A surface made mostly of β-strands poses a mixed chemical problem. Small nonpolar patches lie among lysines, an aspartate and exposed backbone groups, and a binder must cover the patches while making up for the water it strips from their polar neighbors. Here that surface belongs to a DUF3168 domain-containing protein from Nitrospirota, and the binder is an antibody Fv.

Target sequence: MNSKLKNSERLQIKQQKADSGLMSERYPNVASVIVAMNYYNGSSGQVIMQRTVNFFPNSNAYFKMECMKRDCIDGGFNLESVITKIIKDRLKSGKGELVCAGKDSSGHARIDYKISIKYKDTSR

Starting design: VH: QVQLVQSGAEVKKPGASVKVSCKAFGYTKSKGDYHWVRQAPGQGLEWVGWIGGNKVSVNYAQKFQGRVTMTRDTSISTAYMELSRLRSDDTAVYYCARLDSEDFGREIWGQGTMVTVSS VL: DIQMTQSPSSVSASVGDRVTIACRASESYIIELNWYQQRPGKAPQLLIYAATIRASGVPSRFSGSGSGTDFTLTINSLQPEDFATYYCQQDELRGWTFGGGTKLEIK

Co-folded model of the target and the binder:
């Protein structure tokens, strides 16, 4: 029973990534996106974990970062609107903070992030 | 557009404290972070510490732990660095730097504040 | 704590030369590697961030490369205004570590 639920969840995530499209299709003028993150404790401010995620033209344009807490329900950190805005405004970087979107997210890590974008040369 | 203006030069005796201010101008709101960097005469850049937009998070270089306190007052868009128990080797130009979150990726530096520690 | 080692500590070159400055991190894990230019008497200015991305207004003769522990800044066709000190910097988002600097002198 549990293995069927985990397989169903994996297939849903795979489909969500595929439904996001490719970076090359969605943002053809973008050479790379680098997302650097600190996961930190919301009450103490202490960093728990550091992570970097890279997006290239052949990457899925899937900008949801997972929550660290294994029992988190509907959680994570969705950078879709942030990344979309940075690219639409033709900015080369941005920073900010997000809280986990999960239900009963008290005690979940928060993130601070920096997004760095390299655009393809000169054609635009 | 944000500009950072730092408080004026200071001359202090060993054992005293100094508090340098860094005021952001040309900006109405910000949760941006501040870094403090110093440079002794003829020397390289040395990171002193950081204070986050949430005001709970600070991080100080190990060399300055116990002697530095960083604060900010968002109502007047001003960050502060206080360094206590001053020594002659604390003589340096102290810079503040801020990443303005509404002007993504732009890093703005203050003009620097010379702090001279002499007997 | 990560230490950043720059080489050379100084270099003398002619206008039009290609100059390469190296930066090595003491650990293989780097979140973001940046380069700064500091002209005499001025505050430092961000030149390159995320190892390869030029900051706004930086001429195309400046380029960054590298990954892991080894990074380089290259200046192609050196100009007189490039006389400055260059620093690599590791950005952990809440903390910075600078290299020792490289002073570029125009011959």
């Amino acid at each position: 029973m549990n293995s069927k639920l985990k397989n169903s969840e994996r297939l849903q995530i795979k489909q969500q990534k595929a439904d996001s499209g490719l970076m090359s299709e969605r943002y053809p003028n973008v050479a790379s996106v680098i997302v650097a993150m600190n996961y930190y404790n919301g009450s103490s401010g202490q960093v728990i974990m550091q992570r970097t995620v890279n997006f290239f033209p052949n990457s899925n344009a899937y900008f949801k970062m997972e929550c660290m807490k294994r029992d988190c329900i509907d959680g994570g950190f969705n950078l879709e609107s942030v990344i979309t805005k940075i690219i639409k405004d033709r900015l080369k970087s941005g920073k900010g903070e997000l809280v986990c979107a999960g239900k009963d997210s008290s005690g979940h890590a928060r993130i601070d992030y920096k997004i760095s974008i390299k655009y393809k040369d000169t054609s635009r | 557009q944000v500009q950072l203006v730092q408080s004026g030069a200071e001359v202090k005796k060993p054992g005293a404290s100094v508090k340098v201010s860094c005021k952001a101008f040309g900006y109405t709101k910000s949760k941006g972070d501040y870094h403090w960097v110093r440079q002794a005469p003829g020397q390289g850049l040395e990171w002193v510490g950081w204070i986050g937009g949430n005001k709970v998070s600070v991080n100080y270089a190990q060399k300055f732990q116990g002697r530095v306190t960083m604060t900010r007052d968002t109502s007047i868009s001003t960050a502060y660095m206080e360094l206590s128990r001053l020594r002659s080797d604390d003589t340096a130009v102290y810079y503040c730097a801020r990443l303005d979150s509404e002007d993504f990726g732009r890093e703005i530096w203050g003009q620097g504040t010379m702090v001279t520690v002499s007997s | 704590d990560i230490q950043m080692t720059q080489s050379p500590s100084s270099v003398s070159a002619s206008v039009g030369d290609r100059v390469t400055i190296a930066c090595r991190a003491s650990e293989s894990y780097i979140i973001e590697l940046n380069w700064y230019q500091q002209r005499p008497g001025k505050a430092p200015q961000l030149l390159i961030y995320a190892a390869t991305i030029r900051a706004s207004g930086v001429p195309s003769r400046f380029s960054g490369s590298g990954s892991g522990t080894d990074f380089t800044l290259t200046i192609n066709s050196l100009q007189p205004e490039d006389f400055a000190t260059y620093y690599c910097q590791q950005d952990e988002l809440r903390g910075w570590t600078f290299g020792g600097g490289t002073k570029l002198e125009i011959k």

All the structures, and every gain or loss in binding, come from computation rather than measurement. Antibody residues are marked heavy or light, and all others belong to the target. Numbering runs sequentially along each chain. Each variant is compared with the current lead, initially the starting design.

What happens with light L93→F, in CDR-L3, where the leucine rests against A36, M37, N38 and Y113?

Result: The change is strongly disfavored by the calculation, and no reliable pose emerges. The ring may be hard to accommodate in this particular interface, though there are no new contacts to confirm that.

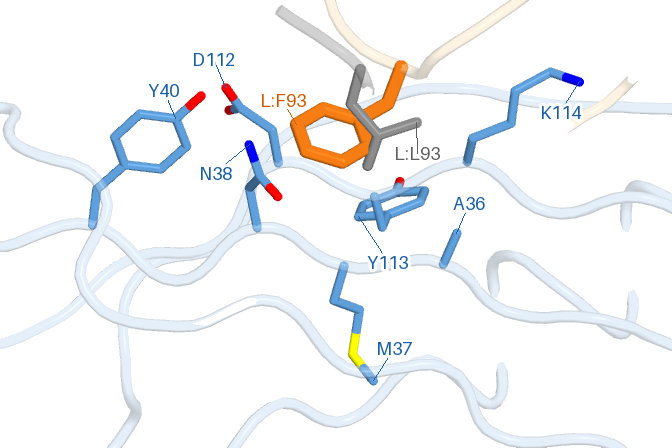
Light L93→F near A36, M37, N38 and Y113, with the old side chain gray, the new one orange and target residues blue. Only one of the repeated predictions is pictured each time, with dashes for its possible hydrogen bonds; the text goes by what most predictions agree on, which may be fewer bonds.

Heavy L99, in CDR-H3, lies against K95. How does heavy L99→D fare?

Result: The calculation strongly disfavors it and cannot place the antibody with confidence. An acid beside a lysine looks attractive, but leucine may be covering the lysine's hydrocarbon stem, where a carboxylate would be costly to bury.

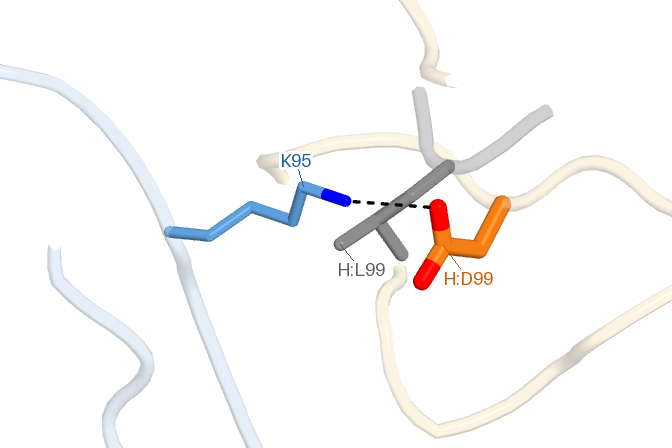
Heavy L99→D beside target K95.

In the same loop, heavy F104 covers I86, L91, S93 and G94. What does heavy F104→V do?

Result: This variant is disfavored by a wide margin, and its pose is uncertain. Valine is also nonpolar, but probably too short to span the patch that the ring covers.

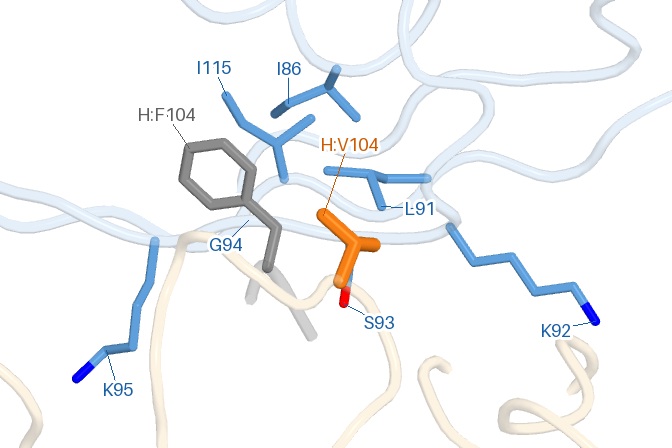
Heavy F104→V, overlaid on the earlier pose, with I86, L91, S93 and G94.

Light I53, in CDR-L2, touches S116 and K118. What follows from light I53→F?

Result: The calculation weighs heavily against the change and gives no dependable pose. A compact branched side chain may fit near the end of this target strand more easily than a broad ring.

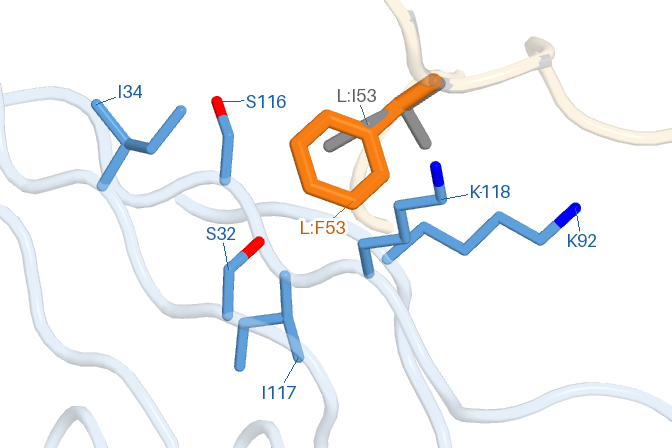
Light I53→F, overlaid on the earlier pose, near I34, S116 and K118.

Light E32, in CDR-L1, lies along K114 and forms a salt bridge with it. What is the effect of light E32→W?

Result: The change is strongly favored by the calculation, and this variant becomes the current lead. Tryptophan keeps contact with K114 and also reaches A36 and S116. Its flat ring probably gains more by covering these small residues and the lysine's stem than the salt bridge supplied.

The pose also shifts. Heavy S101 and heavy E102 gain backbone-to-backbone hydrogen bonds with G94 and K92, respectively, and heavy E102 meets L91. Heavy G105 loses its hydrogen bond to S93, light Y49 loses its bond to the K92 backbone, and light Y29 eases away from Q50. Some of the benefit may come from this rearrangement.

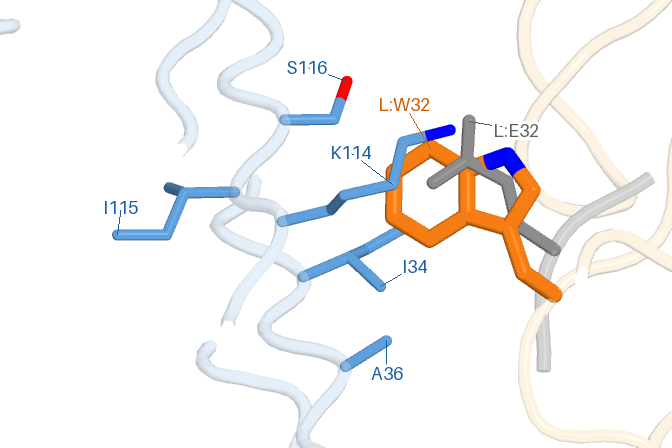
Light E32→W with A36, K114 and S116.

With light W32 in place, light L93 touches A36, M37, N38, D112, Y113 and K114. How does light L93→F fare in this setting?

Result: The calculation is essentially indifferent, so leucine stays. Phenylalanine meets the same residues, while light I31 loses contact with R51. The shifted pose may leave room for a ring that the starting design tolerated poorly, a reminder that a change's effect depends on its surroundings.

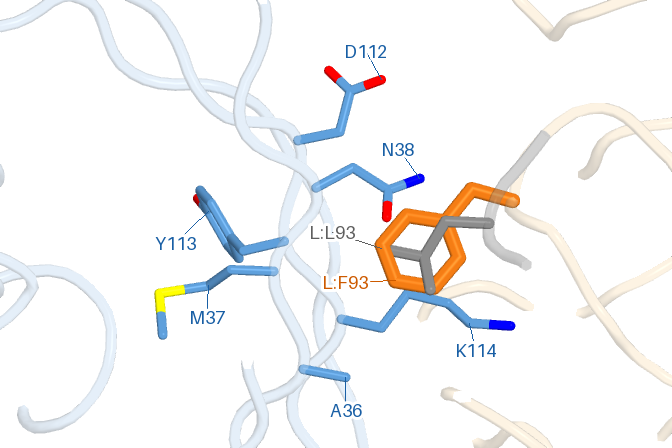
Light L93→F among A36, M37, N38, D112, Y113 and K114.

Next door, light R94 leans on Y40, hydrogen-bonds to it and forms a salt bridge with D112. What comes of light R94→Y?

Result: Tyrosine is strongly disfavored, with no trustworthy pose. It can pack and donate a hydrogen bond, but it lacks the positive charge that probably holds this part of the loop to D112.

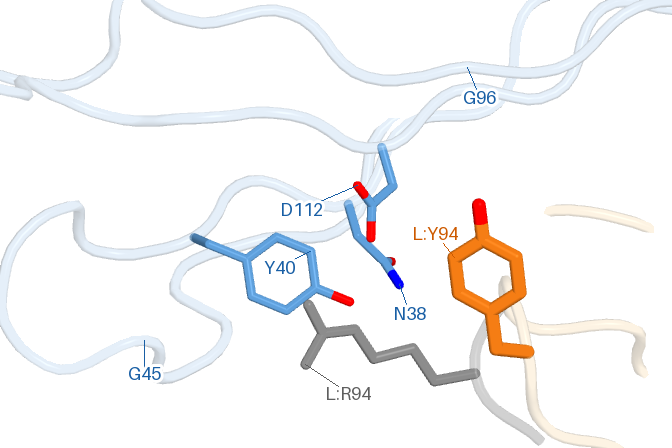
Light R94→Y near Y40, G45 and D112.

Light D91, also in CDR-L3, makes a salt bridge with K114. Where does light D91→F leave the design?

Result: The calculation disfavors it sharply. The ring lies against K114, and light E92 gains a salt bridge to that lysine and hydrogen bonds to N38 and Q50. However, heavy S101 loses its backbone bond to G94, and light L93 leaves A36 and M37. The original charge pair may help position both loops.

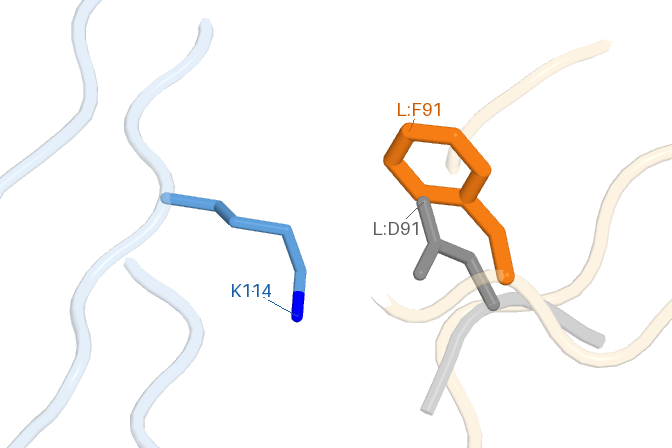
Light D91→F beside target K114.

What about light L93→D, which replaces the leucine spanning the strand segments A36 to N38 and D112 to K114?

Result: This change is heavily disfavored, and the complex cannot be modelled with confidence. Aspartate removes nonpolar surface and puts negative charge near D112. Since the current lead accepts either leucine or phenylalanine, the position appears to need a hydrophobic side chain.

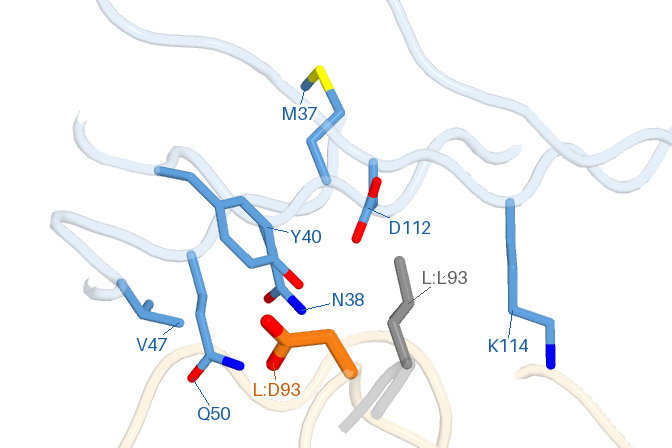
Light L93→D, overlaid on the earlier pose, near M37, N38, D112 and K114.

How does the design respond to light D91→A, which gives the salt-bridge partner of K114 a methyl side chain?

Result: Alanine is strongly disfavored by the calculation. It only grazes K114, and again heavy S101 loses its bond to G94 while light L93 parts from A36 and M37. Large and small replacements share these losses, which points to the missing carboxylate more than to size.

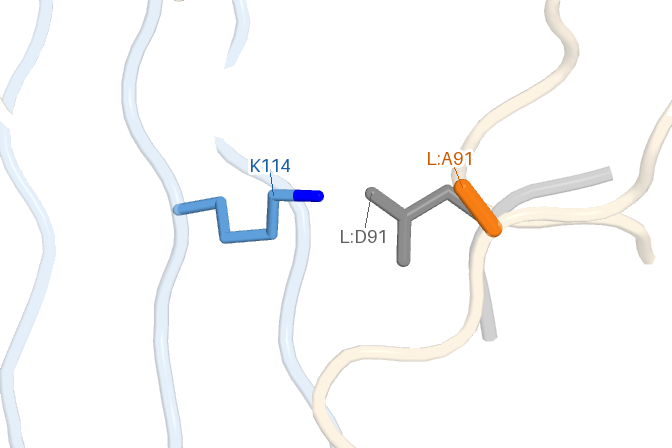
Light D91→A beside target K114.

Light A50, in CDR-L2, makes only glancing contact with I34. What does light A50→F bring?

Result: The variant is disfavored by a large margin. The ring settles against I34 and S116, and heavy D103 gains a salt bridge with K92. Yet light W32 loses S116, light L93 loses A36, and light I31 loses its backbone hydrogen bond to T52. The added bulk seems to displace more useful contacts.

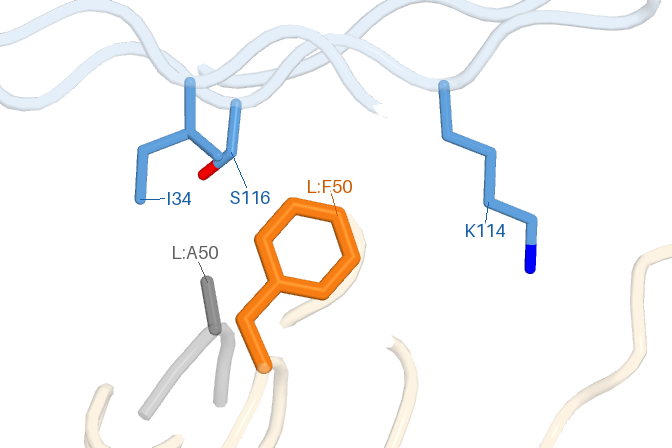
Light A50→F with I34, K114 and S116.

Heavy E102, in CDR-H3, touches L91 and pairs its backbone with those of K92 and S93. What happens with heavy E102→P?

Result: The calculation strongly disfavors proline and leaves the pose unresolved. Proline has no backbone NH to donate and restricts the loop's shape, either of which could disrupt the pairing.

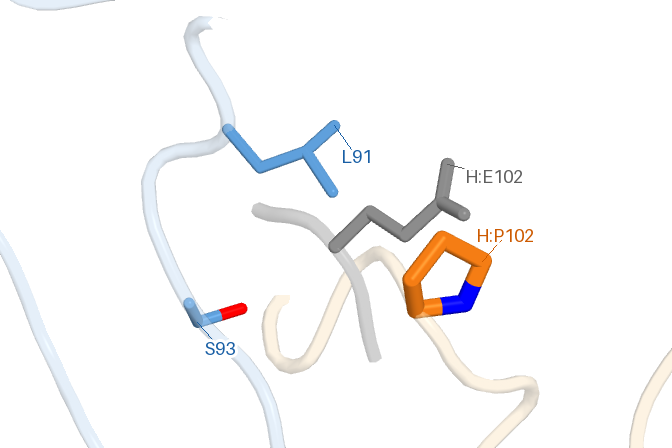
Heavy E102→P near L91 and S93.

Light Y29, in CDR-L1, just brushes Q50, R51 and T52 in the current lead. How does light Y29→V compare?

Result: Valine is greatly disfavored, and no reliable placement is found. Such faint contacts do not explain the drop. Tyrosine may support the loop's shape, or the β-branched valine may distort it.

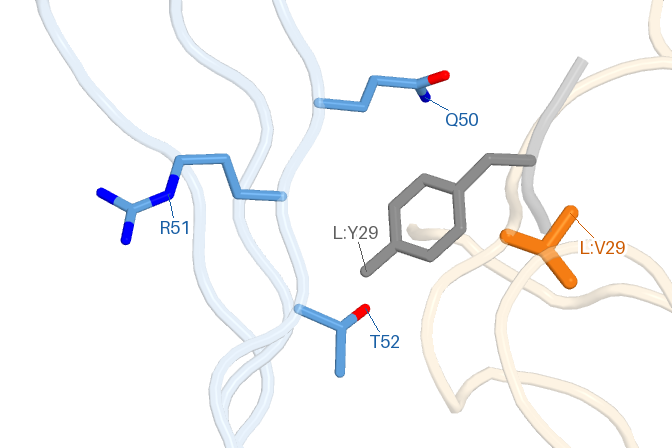
Light Y29→V, overlaid on the earlier pose, with Q50, R51 and T52.

Light E92, in CDR-L3, hydrogen-bonds to N38 through its own backbone. What is the effect of light E92→N?

Result: The change is favored by the calculation and joins light W32 in the current lead. The backbone bond remains, so the contacts do not account for the gain. One possibility is that a neutral amide reduces charge crowding beside light D91.

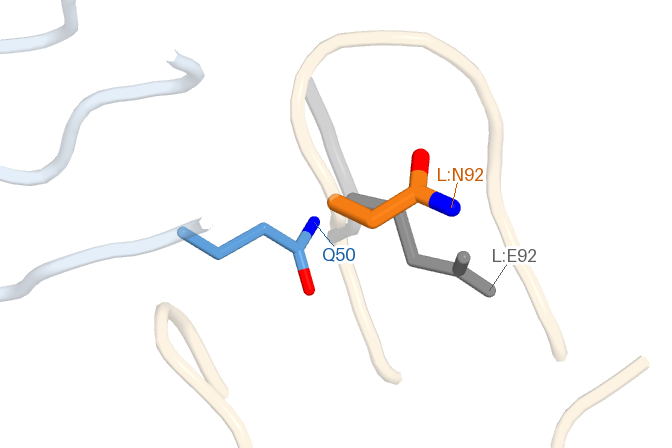
Light E92→N near target Q50.

Heavy D103, in CDR-H3, sits against K92. What follows from heavy D103→E, which keeps the charge and adds a methylene group?

Result: The calculation strongly disfavors the longer side chain. The pose shifts, and glutamate finds no consistent contact with the target. Aspartate's length or its influence on loop shape probably matters here, beyond its charge.

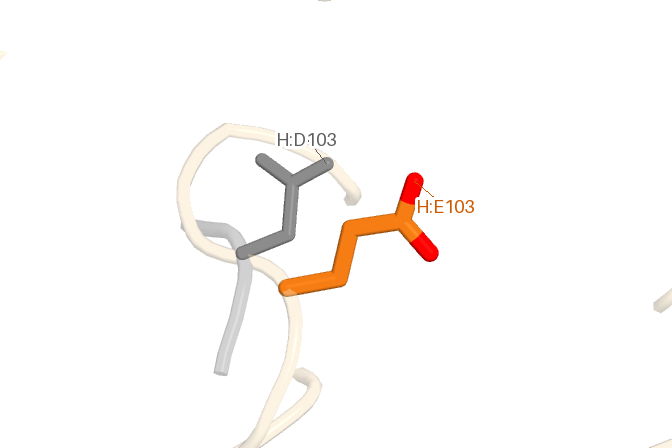
Heavy D103→E, with the earlier binder overlaid on the new pose and no target residue near enough to draw.

The best design overall carries light E32→W and light E92→N. The calculation strongly favors it over the start and models its interface with confidence.

Final design: VH: QVQLVQSGAEVKKPGASVKVSCKAFGYTKSKGDYHWVRQAPGQGLEWVGWIGGNKVSVNYAQKFQGRVTMTRDTSISTAYMELSRLRSDDTAVYYCARLDSEDFGREIWGQGTMVTVSS VL: DIQMTQSPSSVSASVGDRVTIACRASESYIIWLNWYQQRPGKAPQLLIYAATIRASGVPSRFSGSGSGTDFTLTINSLQPEDFATYYCQQDNLRGWTFGGGTKLEIK

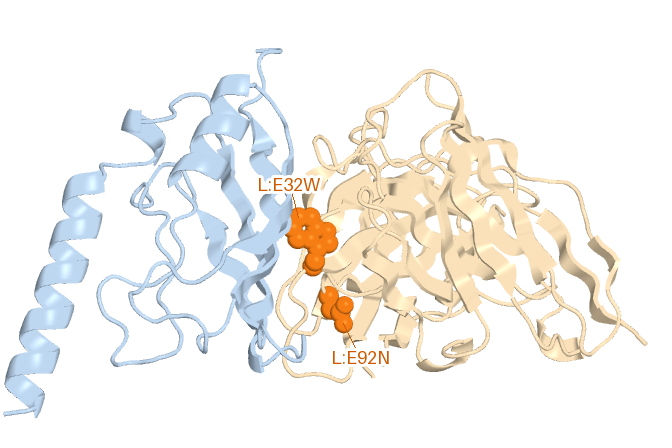
The whole final complex, with the target pale blue, the binder pale orange and the side chains changed from the start as orange spheres.

For this target, the predictions favor nonpolar cover over the strands around A36 and K114, supplied by tryptophan at light 32 and, alongside it, leucine or phenylalanine at light 93. They favor charge pairs around that cover, with light D91 facing K114 and light R94 facing D112. Heavy D33 also pairs with K95, although no variant tests it. At light 92, whose bond to N38 uses the backbone, neutral asparagine is preferred to glutamate.

On the heavy side, the favored design runs CDR-H3 along L91 to K95, with backbone hydrogen bonds from heavy S101, heavy E102 and heavy F104. The comparisons support keeping leucine at heavy 99, the short acid at heavy 103 and the ring at heavy 104, as well as tyrosine at light 29. The predictions argue against proline at heavy 102, aspartate in place of the contacting leucines, phenylalanine at light 50 or light 53, and removal of the charges at light 91 and light 94.